The surface this antibody Fv covers is made of short helices, the loops beside them and a little of one strand, and it mixes hydrophobic side chains with charged ones. It belongs to a bacterial tungsten formylmethanofuran dehydrogenase, of which the sequence here may be a single domain.

Target: MAEPAKKLWRIEISEKLCKGCGICVDFCPTNALKMSGTIAAISDLDACTGCQLCDLRCPDFAIQVFPR

Starting design: VH: EVQLLESGGGLVQPGGSLRLSCAASGFTFVIVLSMWVRQAPGKGLEWVSGISADGRTAVYADSVKGRFTISRDNSKNTLYLQMNSLRAEDTAVYYCAYELYDIPSGEYSVIWGQGTMVTVSS VL: DIQMTQSPSTLSASVGDRVTITCRASQSIYNWLAWYQQKPGKAPKLLIYKASTLQSGVPSRFSGSGSGTEFTLTISSLQPDDFATYYCQQLLRKGTFGQGTKVEIK

Every structure and every effect on binding described here is computed, and none has been measured. Residues are numbered sequentially along each chain, not by an antibody scheme. Each round mutates the best design so far, the incumbent. At first this is the starting design, which cannot be placed reliably on the target.

## Round 1

What does heavy-chain Y101→L do in CDR-H3, where the tyrosine's contacts are still unknown?

It is expected to hurt and is dropped. The mutant cannot be placed reliably either, so no contacts explain the result.

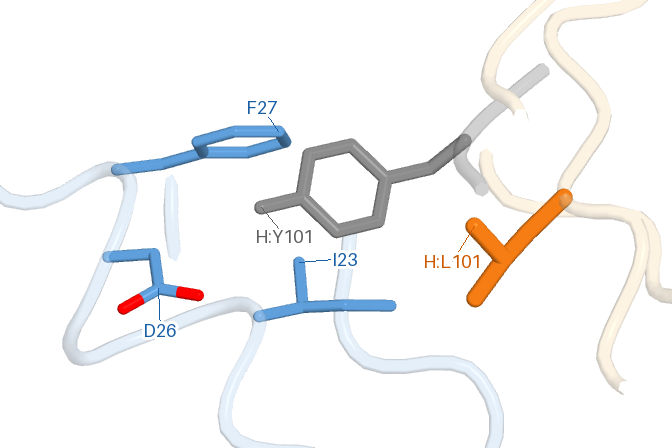
Heavy-chain Y101→L is shown with target I23, D26 and F27, with the old side chain gray, the new one orange and target residues blue. Throughout, dashed lines are the polar contacts of just the one model drawn; some don't hold up in repeat predictions, and the text doesn't count them.

## Round 2

With no known contacts to go on, what follows from heavy-chain E99→Y in CDR-H3 together with light-chain L91→P/L92→Y/R93→S in CDR-L3?

The modelled interface deteriorates, and the starting design stays. Its placement remains uncertain, and no single mutation can be blamed.

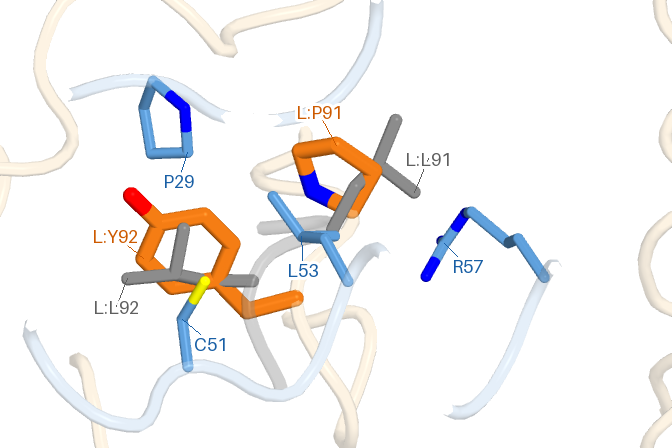
Light-chain L91→P/L92→Y is shown with target P29, C51, L53 and R57.

## Round 3

Heavy-chain T57→R/I103→R puts arginines into CDR-H2 and CDR-H3, replacing residues with no established partners. How does the added positive charge fare?

The pair is expected to help and becomes the incumbent, now with a defined pose. Heavy-chain R57 lies against target D55 and forms a salt bridge with it, while heavy-chain R103 meets target C21 and pairs with target D60. Complementing these acids probably contributes, though the two mutations cannot be separated.

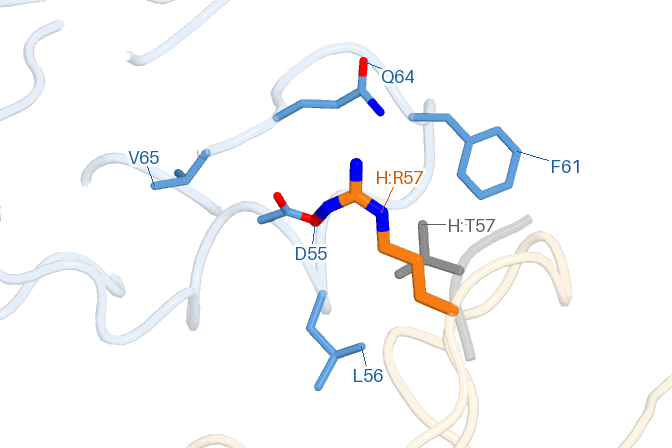
Heavy-chain T57→R is shown with target D55, L56, F61, Q64 and V65.

## Round 4

In CDR-L3, light-chain L92 rests on target L53, and its backbone hydrogen-bonds to target R57. What comes of L92→M?

The modelled interface deteriorates, so leucine stays. Methionine only grazes target C51, L53 and R57, and the hydrogen bond is gone. In this setting, the flexible chain may settle less well than branched leucine.

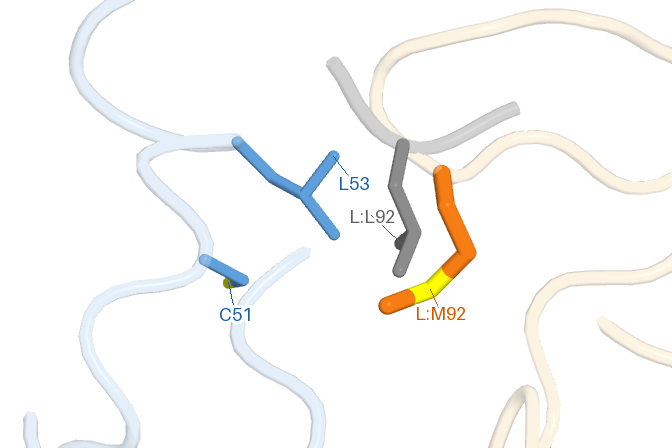
Light-chain L92→M is shown with target C51 and L53.

## Round 5

Heavy-chain D54, in CDR-H2, sits against target F61. What happens with D54→S?

The modelled interface improves, and serine is carried forward. It merely brushes target C58, P59 and F61, but heavy-chain A53, R56 and Y101 gain contact with target P59, F61 and D26, respectively. Taking a charge away from a hydrophobic patch plausibly lets the surrounding loops settle closer.

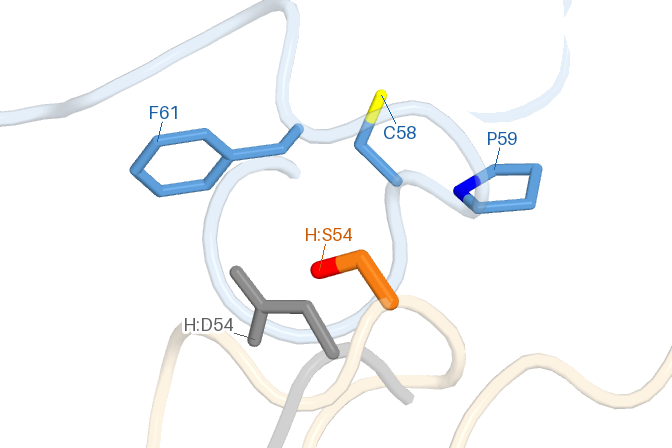
Heavy-chain D54→S is shown with target C58, P59 and F61.

## Round 6

Heavy-chain S52 and S54 hardly reach the target. Heavy-chain R57 touches target L56 and pairs with D55, while heavy-chain Y101 covers target I23, D26 and F27, hydrogen-bonding to D26. How does heavy-chain S52→Y/S54→K/R57→K/Y101→V compare?

It is expected to hurt badly and is discarded. The pose shifts. Heavy-chain Y52 meets target L56 and R57, and heavy-chain K54 takes over the salt bridge to target D55. However, heavy-chain K57 only skims target L56, heavy-chain V101 retains just target I23, and heavy-chain L33 loses its packing. These losses may outweigh the gains, but no mutation is isolated.

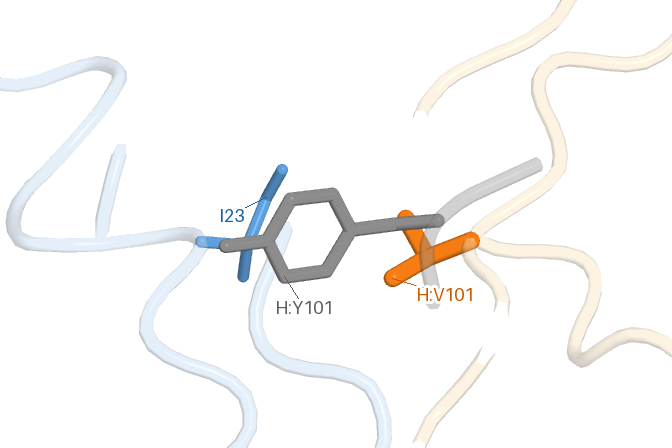
Heavy-chain Y101→V is shown with target I23, with the old binder laid onto the new pose.

## Round 7

Light-chain W32, in CDR-L1, lies against target F27 and L53 and hydrogen-bonds to the F27 backbone. What is the effect of W32→M?

The modelled interface holds about level, and the incumbent stands. Methionine touches target F27, P29 and L53, and light-chain K50 gains a hydrogen bond to the target D26 backbone. Heavy-chain Y101 meanwhile lets go of target D26 and F27, so gains and losses may cancel.

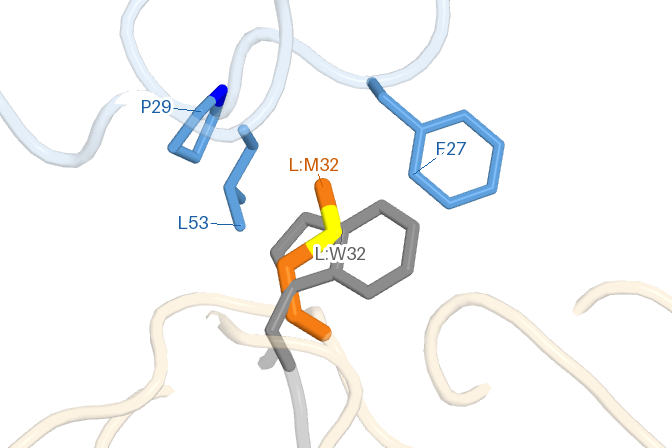
Light-chain W32→M is shown with target F27, P29 and L53.

## Round 8

Heavy-chain R103 now rests on target C21 and hydrogen-bonds to its backbone. Where does R103→M lead?

This mutation is expected to hurt, and arginine remains. Methionine contacts target C21 and I23 but cannot donate that hydrogen bond, and heavy-chain Y101 loses packing against target D26. Extra hydrophobic contact seems a poor trade for a polar link to this loop.

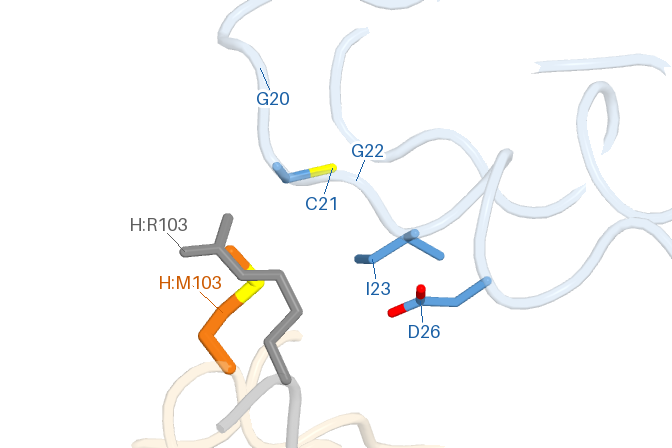
Heavy-chain R103→M is shown with target G20, C21, G22, I23 and D26.

## Round 9

In CDR-H1, heavy-chain V32 touches target I23 and R57. What does the longer side chain of V32→L bring?

Little change is predicted, and valine is kept. Leucine also reaches target F27, but heavy-chain L33 and V59 come away from target L56. The added bulk appears to redistribute contacts without a net gain.

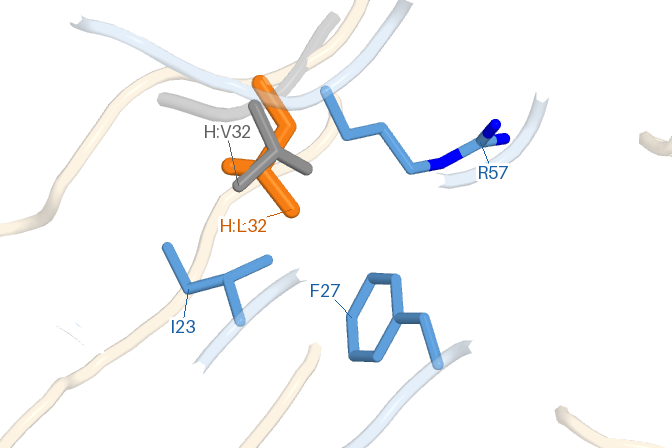
Heavy-chain V32→L is shown with target I23, F27 and R57.

## Round 10

What if heavy-chain V32→L, beside target I23 and R57, is joined by light-chain L91→E, at a residue whose backbone hydrogen-bonds to target R57?

The modelled interface deteriorates, and neither is kept. The new leucine adds target P59, but the glutamate loses the hydrogen bond and scarcely meets target L53 and R57. Since V32→L alone is about neutral, L91→E is the likelier cause. An acid near an arginine does not guarantee a salt bridge.

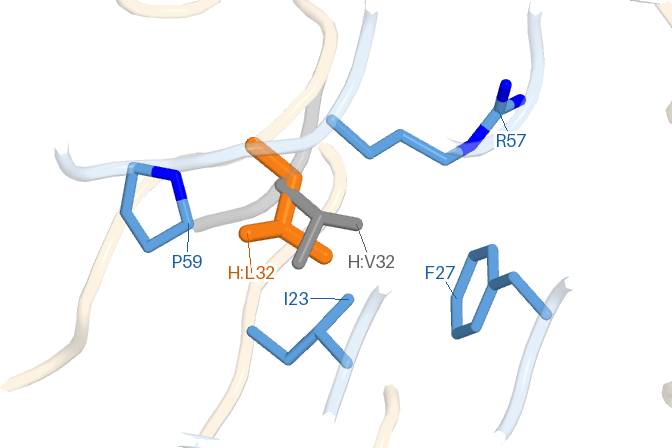
Heavy-chain V32→L is shown with target I23, F27, R57 and P59.

## Round 11

Heavy-chain A53, in CDR-H2, contacts target P59. How is the much larger side chain of A53→Y received?

It is expected to help and joins the incumbent. The partner is still target P59, so no new contact explains the gain. Aromatic rings often stack well on proline, and tyrosine may cover it more fully.

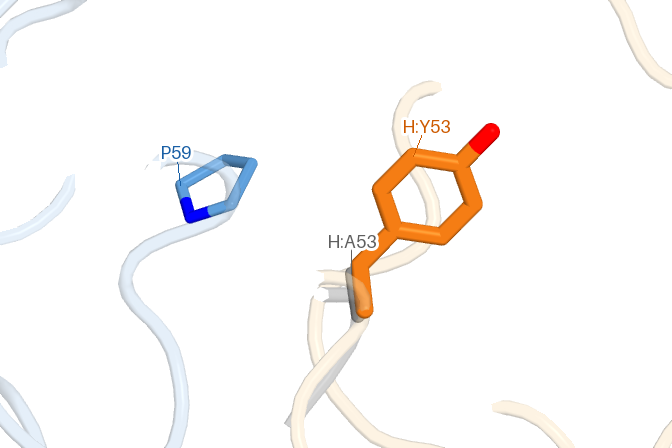
Heavy-chain A53→Y is shown with target P59.

## Round 12

Heavy-chain V32 touches target I23 and R57, while light-chain Y30, in CDR-L1, lies over target P29 and T30 and hydrogen-bonds to T49. What results from heavy-chain V32→I with light-chain Y30→R?

The modelled interface deteriorates sharply, leaving the incumbent in place. Isoleucine adds target P59. Arginine keeps target P29 and bonds to the C28 backbone, but gives up T30 and T49. The pose shifts, pulling heavy-chain Y53 off target P59 and heavy-chain R56 and R57 off target F61. That disruption probably matters, though either mutation could cause it.

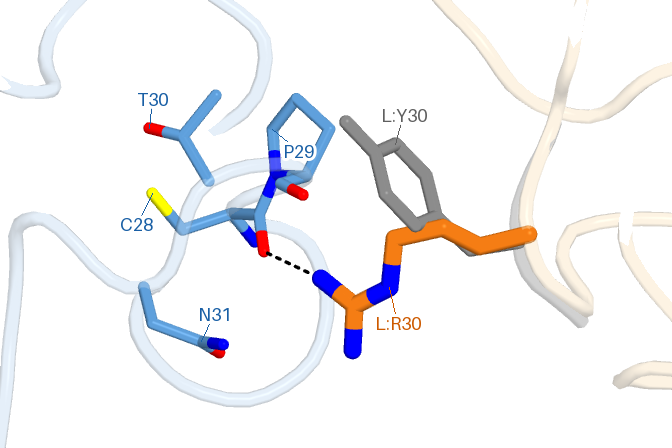
Light-chain Y30→R is shown with target C28, P29, T30 and N31, with the old binder laid onto the new pose.

## Round 13

In CDR-H3, heavy-chain G106 has no lasting contact and Y108 just grazes target F27. Light-chain W32 engages target F27 and L53, and light-chain L92 touches target C51 and L53. How does heavy-chain G106→R/Y108→T fare with light-chain W32→M/L92→M?

The modelled interface improves, and all four are carried forward. Heavy-chain R106 forms a salt bridge with target D26, and heavy-chain T108 settles against target F27. Both methionines contact target L53, and the light-chain M92 backbone bonds to target R57.

Alone, on earlier incumbents, W32→M is predicted to be neutral and L92→M to hurt. The heavy-chain pair may therefore supply the gain, or the methionines may fit better in their new surroundings.

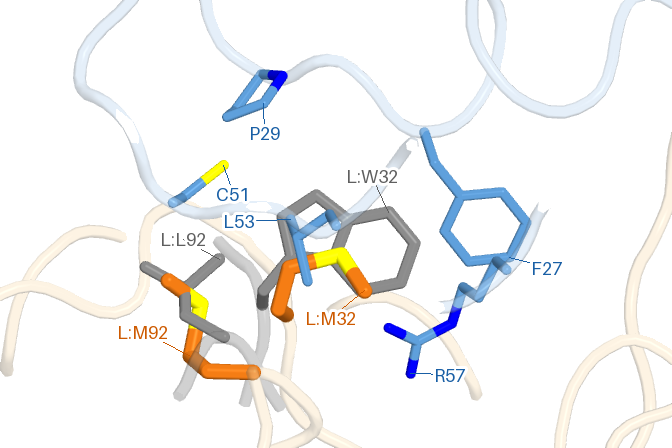
Light-chain W32→M/L92→M is shown with target F27, P29, C51, L53 and R57.

## Round 14

Heavy-chain V30, in CDR-H1, meets target I23 and P59. What does V30→I do?

The modelled interface is essentially unchanged, and valine stays. Isoleucine touches the same residues, suggesting that its extra carbon is tolerated but adds little.

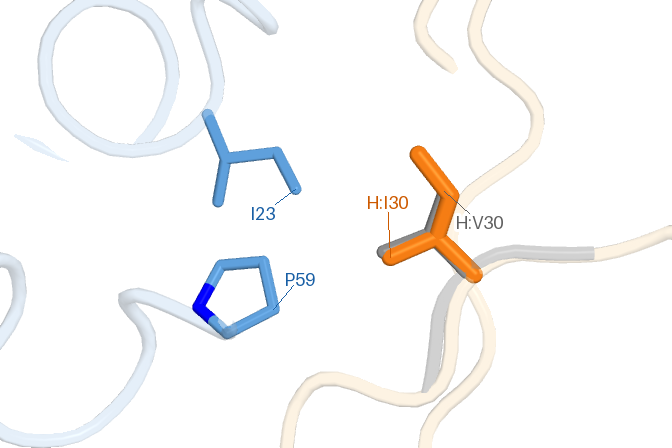
Heavy-chain V30→I is shown with target I23 and P59.

## Round 15

Heavy-chain Y53 rests on target P59. With the rest of the interface altered, what does Y53→A do now?

The reversal is expected to hurt, so tyrosine is retained. Alanine still touches target P59, and some packing appears elsewhere, but light-chain M92 loses its backbone bond to target R57. As in round 11, the ring seems to offer something a methyl group cannot.

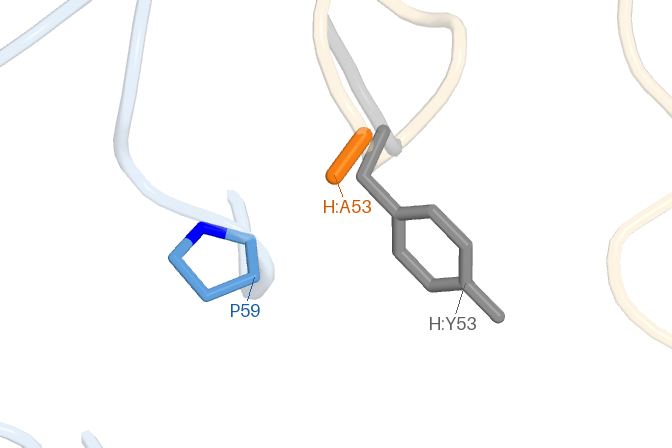
Heavy-chain Y53→A is shown with target P59.

## What the predictions favor

The best design is the incumbent from round 13, whose modelled interface is confident and far better than at the start. It carries heavy-chain A53→Y/D54→S/T57→R/I103→R/G106→R/Y108→T and light-chain W32→M/L92→M.

Final design: VH: EVQLLESGGGLVQPGGSLRLSCAASGFTFVIVLSMWVRQAPGKGLEWVSGISYSGRRAVYADSVKGRFTISRDNSKNTLYLQMNSLRAEDTAVYYCAYELYDRPSRETSVIWGQGTMVTVSS VL: DIQMTQSPSTLSASVGDRVTITCRASQSIYNMLAWYQQKPGKAPKLLIYKASTLQSGVPSRFSGSGSGTEFTLTISSLQPDDFATYYCQQLMRKGTFGQGTKVEIK

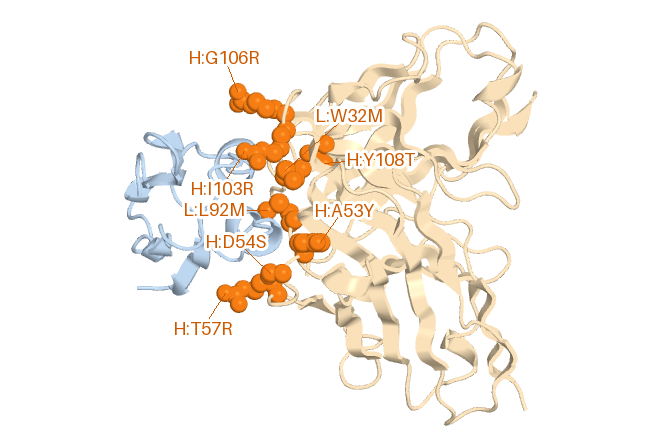
The whole final complex is shown with the target pale blue, the binder pale orange and side chains that differ from the start as orange spheres.

The predictions favor complementary charges and hydrogen bonds. Heavy-chain R57 and R106 pair with target D55 and D26, and heavy-chain E99 pairs with target R57, which also bonds to the backbone of light-chain residues 91 and 92. Heavy-chain R103 donates a hydrogen bond to the target G20 backbone.

They also favor tyrosines at heavy-chain 53 over target P59, heavy-chain 101 by target I23 and D26, and light-chain 30 by target P29 and T49, although the last is never changed alone. Hydrophobic residues suit heavy-chain 30 and 32, against target I23, and light-chain 32, against target F27 and L53, with some latitude in size.

The predictions argue against acids at heavy-chain 54 and probably light-chain 91, aliphatic replacements for heavy-chain Y53 or Y101, and methionine at heavy-chain 103. Methionine at light-chain 92 is favored only as part of a combination. The largest predicted losses come with combinations that shift the pose and break established contacts.